Interviewer: This site on a Geobacteraceae response regulator receiver protein puts acidic loops beside a partly greasy helical face. A binder must cover the nonpolar surface without stranding the polar groups. Our candidate is a nanobody, and each chain is numbered sequentially, not by an antibody scheme.

The target: MARILLIDDDPQVRTVLKGFLQIGGHRVIEAENGRQGQRRLLDEQVDLVITDIVMPESDGFEVIMSSARKDSSLKIIAITGGSPNLTQQTLLTIAQRMPVSKVLAKPVTCEVLLTAVQDALAATAPQQLL

The starting nanobody: EVQLLESGGGEVQPGGSLRLSCAASGFTISGKMMSWYRQAPGKQREWVSVITSGGYTFYAESVKGRFTISRDNAKNTLYLQMSSLRAEDTAVYYCAKIPYRPYDTSDSYWGQGTLVTVKP

Modelled complex:
Amino acid sequence: MARILLIDDDPQVRTVLKGFLQIGGHRVIEAENGRQGQRRLLDEQVDLVITDIVMPESDGFEVIMSSARKDSSLKIIAITGGSPNLTQQTLLTIAQRMPVSKVLAKPVTCEVLLTAVQDALAATAPQQLL
Amino acid sequence: EVQLLESGGGEVQPGGSLRLSCAASGFTISGKMMSWYRQAPGKQREWVSVITSGGYTFYAESVKGRFTISRDNAKNTLYLQMSSLRAEDTAVYYCAKIPYRPYDTSDSYWGQGTLVTVKP
């Protein structure tokens, strides 16, 4: 069981992903955007962050970089949306260069999400930012 | 209306330098994810560089160490400083705004492009 911060600006997607994580026995803390997510990180103990990459108020890359800088033991999974297009391929390429345990493409199934969470939590402390 | 206007392209010798500019109108580039792409003759458009909303920069491996992306929020202008240019850098270079949602084509904007030619 882990305390997971879930950041996604789409309330329907966020509700579905929260349900999946609860099936896995995890406690979920929600945020609608990067700014709210960063506030939650100050207020709560968080073992894992799951964040959408591109969001209105603050992009997920900013959340990833600031979170990793503050706590190198914090595990991070990035989610990116949509069908493959040039923009999506670009975002995936950039995300693979960030200090994250995994990058997932929407739509995310329950099995895929829970497997990624299990793998991220089982890994040793993440390698430091380059 | 939203426009992205690239300029600064031209012919250059190998090893030379150029600075590309992308003037934005109809929106402010501050706080947005902005990118450069390029398309060489007969090839698909490929990503070159991005600056995130918070100012982090990333580069394609082929240009890392030679190109620098930056922006001037007061002039609402994105830049690409290119140095140590090679023949394979010959392409039309495009400025782009990355949409908040990658699938939202109504929030995706591209310029017309500026041609960079590196002579053999």

How do they meet?

Designer: The binder's framework and CDR2 cover target T90 and I94, CDR2 also hydrogen-bonds to target D59, and CDR3 reaches across the loops to target D9. Every structure and outcome here is computed, not measured. Each trial is made from, and compared with, the best design so far, the incumbent.

Interviewer: Y59→K/I98→F: keep or toss?

Designer: Toss; predicted binding worsens. In the incumbent, Y59 in CDR2 hydrogen-bonds through its backbone to target R97, and I98 in CDR3 rests against target T87 and L91. The variant cannot be placed reliably. A phenyl ring may crowd that spot, but either mutation could be responsible.

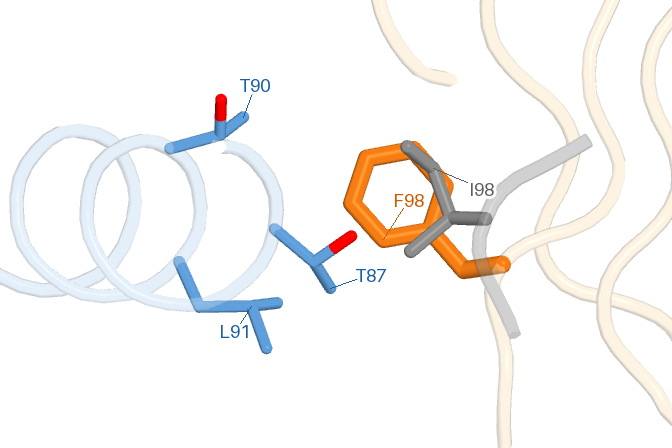
Binder I98→F, with the old side chain gray, the new one orange, and target T87, T90 and L91 blue. Dashes in these pictures mark polar contacts in a single prediction; a bond that most other predictions lack is treated as absent in the text.

Interviewer: Is I98→Q/Y100→V likely to harm binding?

Designer: Yes, it is predicted to. The binder's Y100, also in CDR3, lies across target V54, M55 and P56. Valine has less reach, and glutamine brings an amide to a largely nonpolar contact. Both are plausible costs, though no dependable structure shows them.

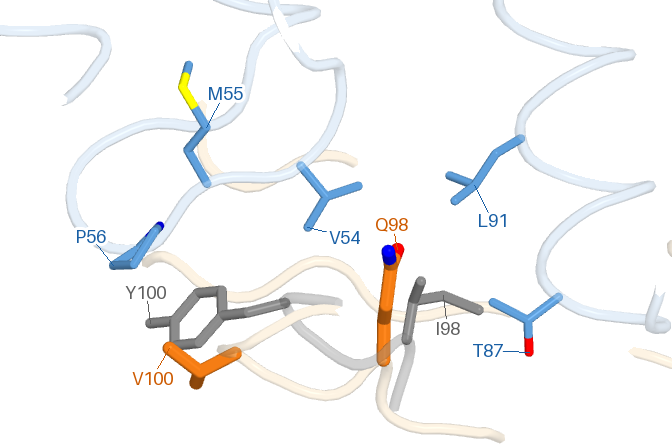
I98→Q/Y100→V overlaid on the earlier pose, with target V54, M55, P56, T87 and L91.

Interviewer: Does P102→L/Y103→Q hurt binding?

Designer: Yes, modelled binding suffers. In CDR3, P102 touches target L91 and makes a backbone hydrogen bond to target N85, which binder Y103 only grazes. Losing proline's rigidity might unsettle the loop, but the variant's placement is too uncertain to say.

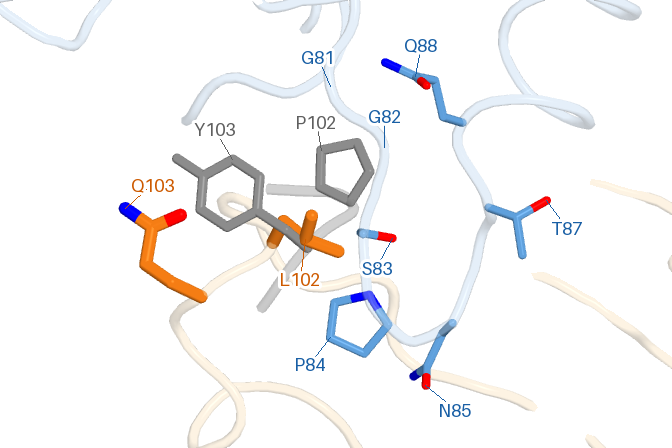
P102→L/Y103→Q beside target G81 through N85, T87 and Q88.

Interviewer: How does predicted affinity change with I98→T?

Designer: It falls, and no trustworthy pose emerges. Threonine keeps isoleucine's branching but is smaller and polar. This lone mutation suggests that the contact with target T87 and L91 needs the larger hydrocarbon.

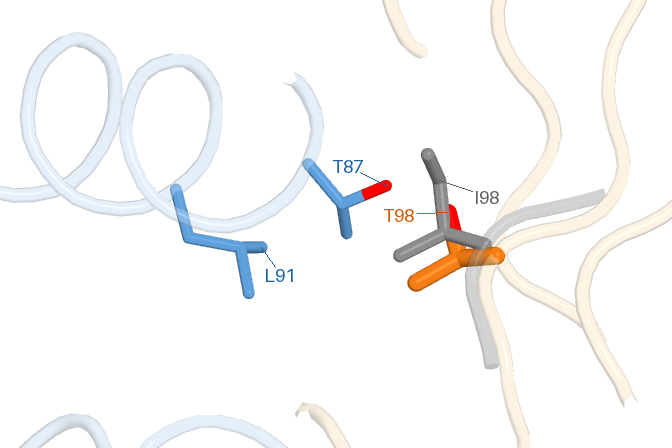
I98→T overlaid on the earlier pose, with target T87 and L91.

Interviewer: Is binding lost with Y59→D/R101→H?

Designer: No, it is predicted to be preserved, and the incumbent stays. Binder position 59 keeps its bond to target R97, as a backbone contact can despite a new side chain. In CDR3, histidine gives up arginine's salt bridge to target D9 and only brushes target V54. Binder Y100 trades target M55 and P56 for target D59, so rearrangement may offset the loss.

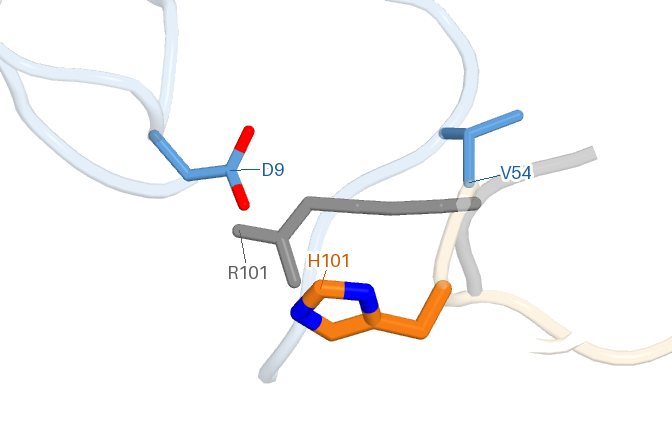
R101→H with target D9 and V54.

Interviewer: M33→I/P102→R: keep or toss?

Designer: Either; predicted binding is about the same, so neither is carried forward. In CDR1, isoleucine retains target D59 and F61 but loses L91. Arginine replaces proline's contacts with a hydrogen bond to the backbone of target G81 and packing against G81 and G82. The pose shifts, costing framework contacts with target L86 and T90, and the gains and losses seem to cancel.

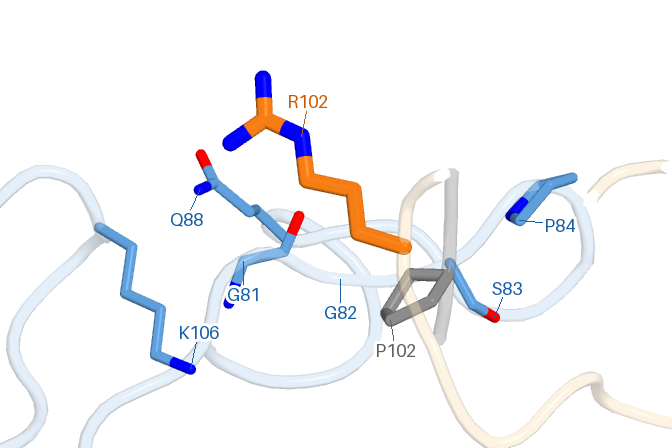
P102→R near target G81 through P84, Q88 and K106, with the old binder overlaid on the new pose.

Interviewer: Is I98→Y/Y100→F likely to be harmful?

Designer: Yes, weaker binding is expected. Binder position 100 loses only a hydroxyl beside target V54, M55 and P56, while position 98 gains a whole ring beside target T87 and L91. I suspect the ring, but there is no reliable complex and the mutations come together.

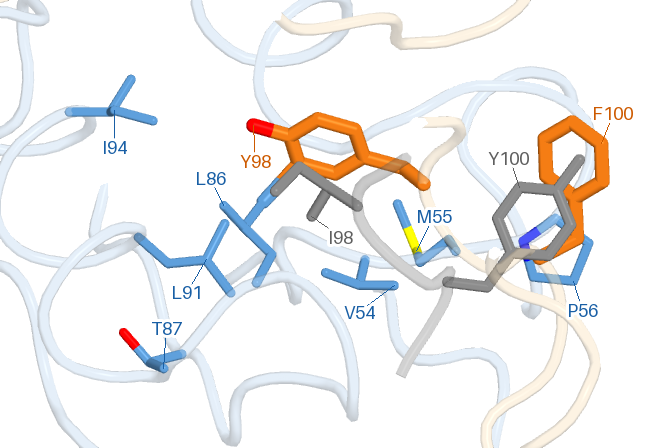
I98→Y/Y100→F among target V54, M55, P56, L86, T87, L91 and I94.

Interviewer: Does P99→G hurt binding?

Designer: No, it is predicted to help, and this becomes the incumbent. The CDR3 proline leans on target T87, whereas glycine hydrogen-bonds through its backbone to target S83 and N85. Glycine has an amide hydrogen and a flexibility that proline lacks, which probably lets the loops pair up. The pose shifts too: framework Y37 leaves target T90 for the backbone of N85, and framework W47 meets target L86.

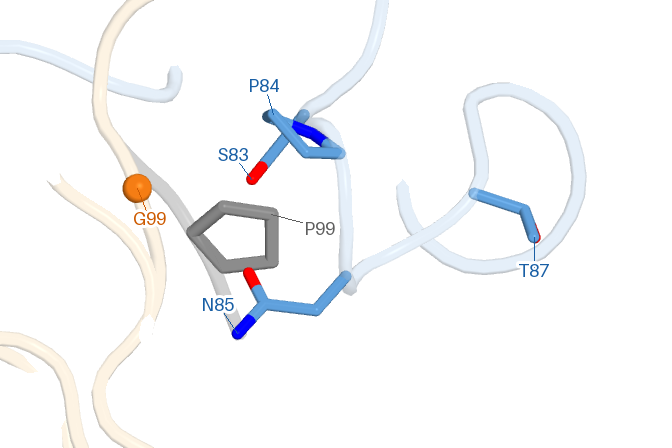
P99→G with target S83, P84, N85 and T87.

Interviewer: What does S53→H/G54→A do to predicted affinity?

Designer: It holds steady, and the incumbent remains. In CDR2, histidine loses some of serine's hydrogen bonding to target D59 but reaches the backbone of target M55. Alanine adds a backbone bond to target D59 and closer contact with target E62. It looks like an even exchange.

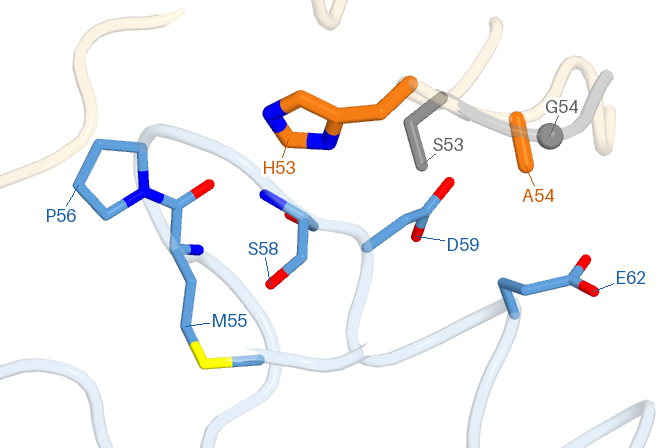
S53→H/G54→A with target M55, P56, S58, D59 and E62.

Interviewer: Is binding lost with V50→W?

Designer: Yes, predicted binding declines sharply. V50 in CDR2 only skims target I94, but a light contact need not mean spare room. The indole is probably too large for the gap, although there is no credible pose to confirm a clash.

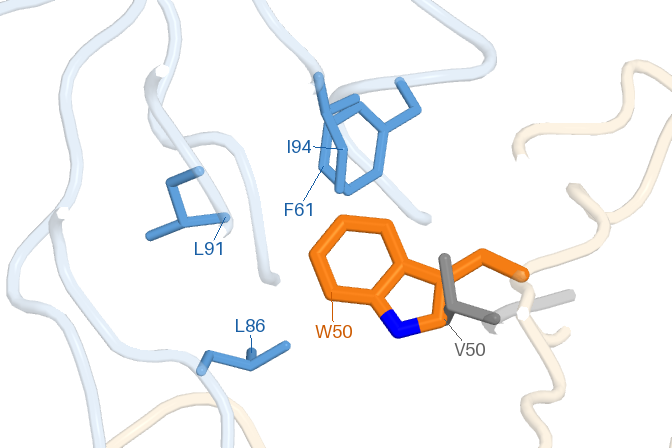
V50→W with target F61, L86, L91 and I94.

Interviewer: T52→S/S53→T: keep or toss?

Designer: Keep; predicted binding improves greatly, giving a new incumbent. Binder position 52 touches target F61 either way. Threonine at 53 preserves serine's hydrogen bonds to target D59, adds one to the backbone of target E57, and fits against both residues. Its methyl may fill space while orienting the hydroxyl, though this trial cannot divide the credit.

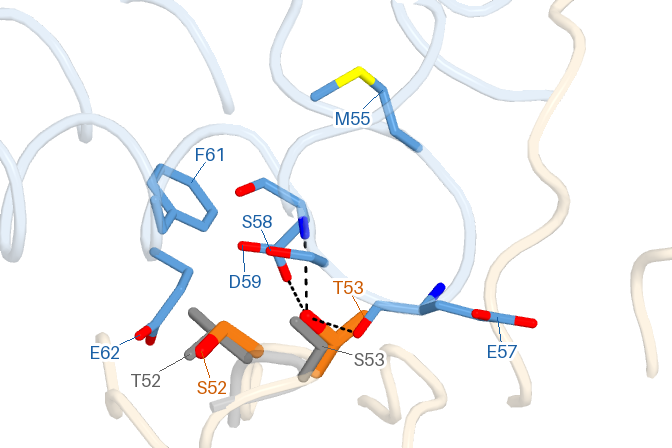
T52→S/S53→T with target M55, E57, S58, D59, F61 and E62.

Interviewer: Is Y100→Q/P102→Y likely to harm binding?

Designer: Yes, the prediction is unfavorable. Glutamine keeps only target P56 from the V54, M55 and P56 patch. Tyrosine settles on target G82, where proline makes only glancing contact, and binder Y56 loses its hydrogen bond to target R69. Poorer nonpolar coverage is one possible cause.

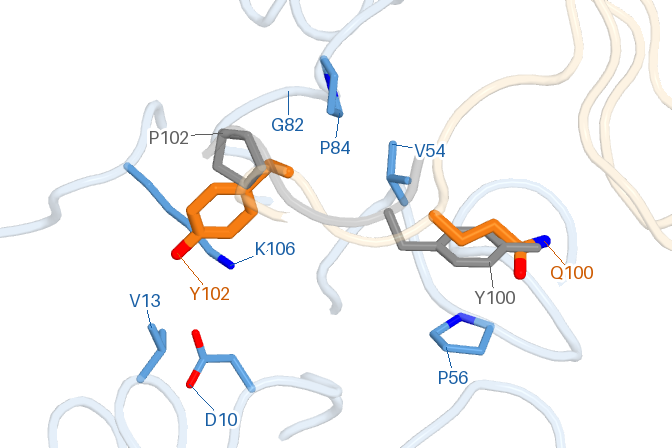
Y100→Q/P102→Y with target D10, V13, V54, P56, G82, P84 and K106.

Interviewer: Does S108→L hurt binding?

Designer: Yes, modelled binding weakens. This CDR3 serine sits at the fringe of target P84 and N85, while leucine engages target T87. The pose shifts, and binder Y37 leaves the backbone of target N85 for L86 and T90. The new contact may come at the price of a better overall arrangement.

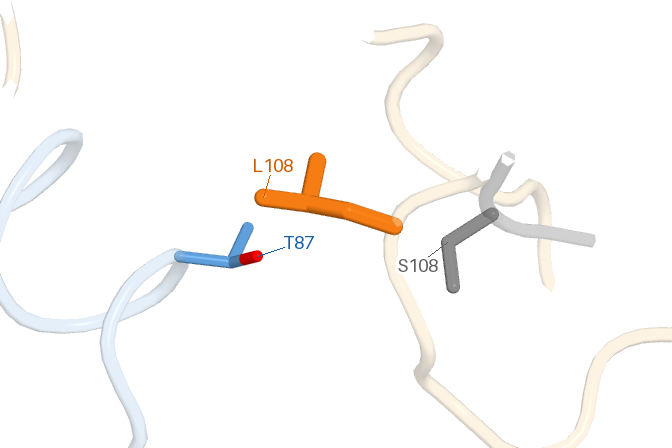
S108→L beside target T87, with the old binder overlaid on the new pose.

Interviewer: Describe the change in predicted affinity from I98→T on this incumbent.

Designer: It falls. Isoleucine now lies against target N85 and L86, and threonine holds only L86. Binder T53 also loses its bond to the backbone of target E57. Even with different neighbors, the smaller, polar side chain seems a poorer fit.

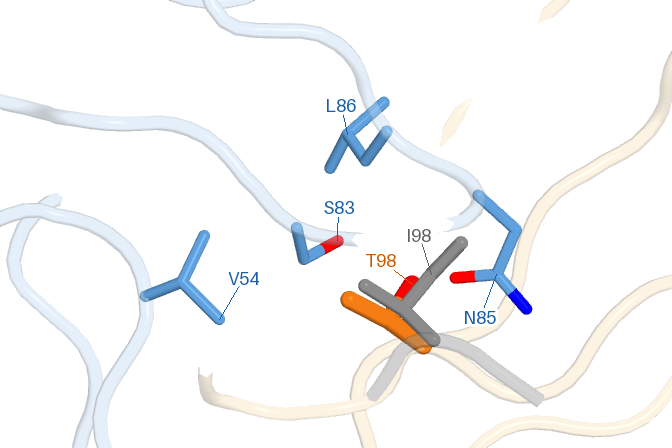
I98→T with target V54, S83, N85 and L86.

Interviewer: Is binding lost with T53→S/Y100→F?

Designer: Yes, it is expected to decline. Serine keeps the hydrogen bonds to target D59 but forfeits threonine's packing and its bond to target E57. Phenylalanine holds target M55 and P56 but not V54. That fits a useful methyl at binder position 53, without isolating it.

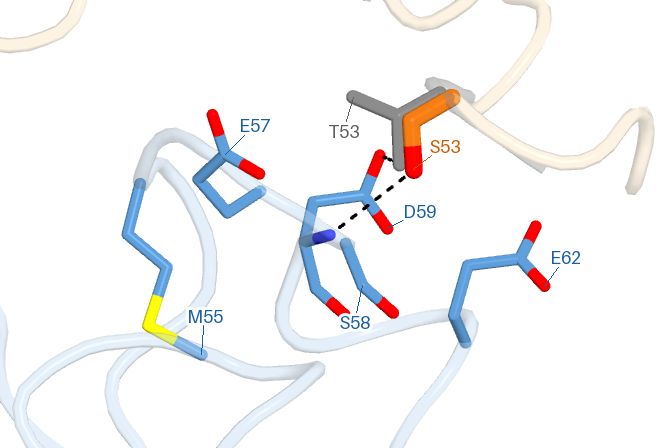
T53→S with target M55, E57, S58, D59 and E62.

Interviewer: M33→R/S52→I: keep or toss?

Designer: Toss; predicted binding is far worse, with no convincing placement. Binder M33 nestles against target V54, D59 and F61, and binder S52 adjoins that same ring. Despite the nearby aspartate, arginine may bury a charge in greasy surroundings, and isoleucine may overfill a spot that accepts serine or threonine.

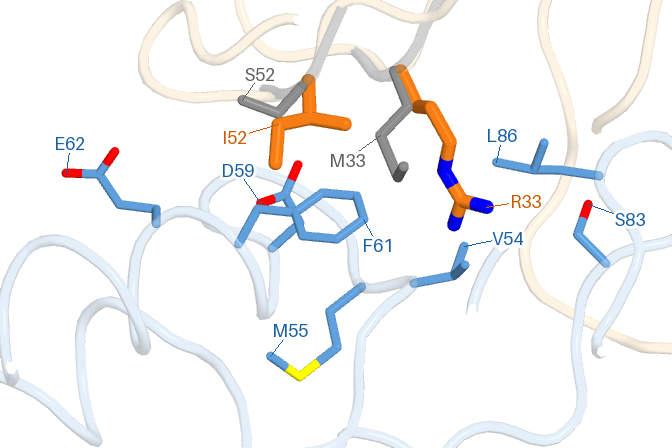
M33→R/S52→I overlaid on the earlier pose, with target V54, M55, D59, F61 and E62.

Interviewer: Is I98→Y likely to be harmful?

Designer: Yes, predicted binding drops steeply. The variant has no reliable pose, so I can only infer that tyrosine is too bulky where isoleucine meets target N85 and L86. That agrees with the earlier paired trials that put a ring here.

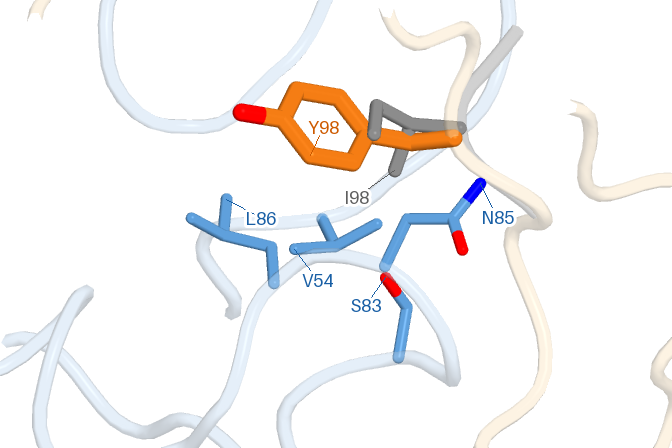
I98→Y with target V54, S83, N85 and L86.

Interviewer: Does Y100→I/P102→R hurt binding?

Designer: No, it is predicted to help, and both mutations join the incumbent. Isoleucine covers target M55 and P56, giving up V54. Arginine, like proline, only brushes target G81 through P84, and now K106 as well. These contacts don't explain the gain, and neither mutation is tested alone.

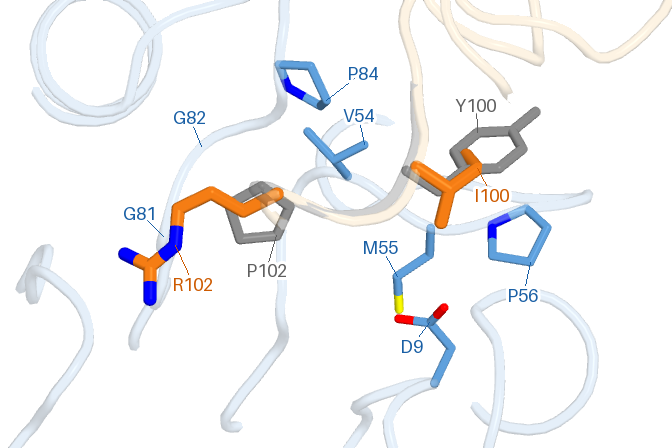
Y100→I/P102→R with target D9, V54, M55, P56, G81, G82 and P84.

Interviewer: Which design comes out best?

Designer: The one carrying T52→S/S53→T/P99→G/Y100→I/P102→R. It is predicted to bind far better than the start, with a confidently modelled interface.

Its sequence: EVQLLESGGGEVQPGGSLRLSCAASGFTISGKMMSWYRQAPGKQREWVSVISTGGYTFYAESVKGRFTISRDNAKNTLYLQMSSLRAEDTAVYYCAKIGIRRYDTSDSYWGQGTLVTVKP

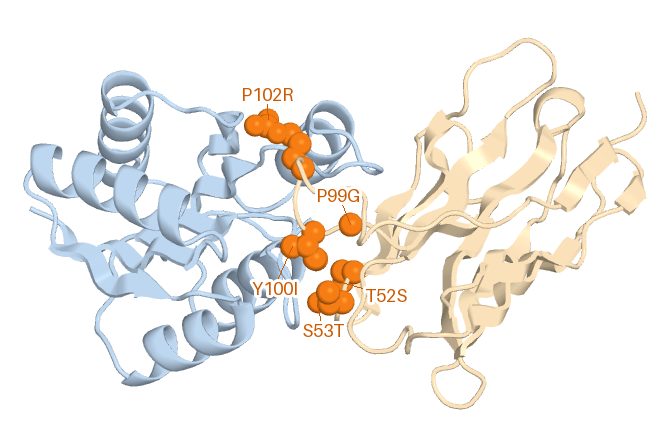
The final complex, with the target pale blue, the binder pale orange, and side chains that differ from the start as orange spheres.

Interviewer: So what does this target want from a binder?

Designer: The predictions favor compact hydrogen-bonding residues against its loops. Glycine at binder position 99 offers its backbone to target S83 and N85. Serine at 52 and threonine at 53 serve target E57, D59 and E62. Binder R101 pairs with target D9 and D10, although an early variant lacking it holds level.

They also favor closely sized nonpolar side chains: binder M33 against target F61, binder I98 against target N85 and L86, and a hydrophobic residue at 100 over target M55 and P56, best as isoleucine alongside binder R102. The binder's aromatic W47 and F58 cover the helical face around target I94, though no trial varies them.

They disfavor rings or polar replacements at binder position 98, tryptophan at 50, leucine at 108, and arginine at 33 combined with isoleucine at 52. Here, close fit and well-placed hydrogen bonds appear to count for more than added bulk.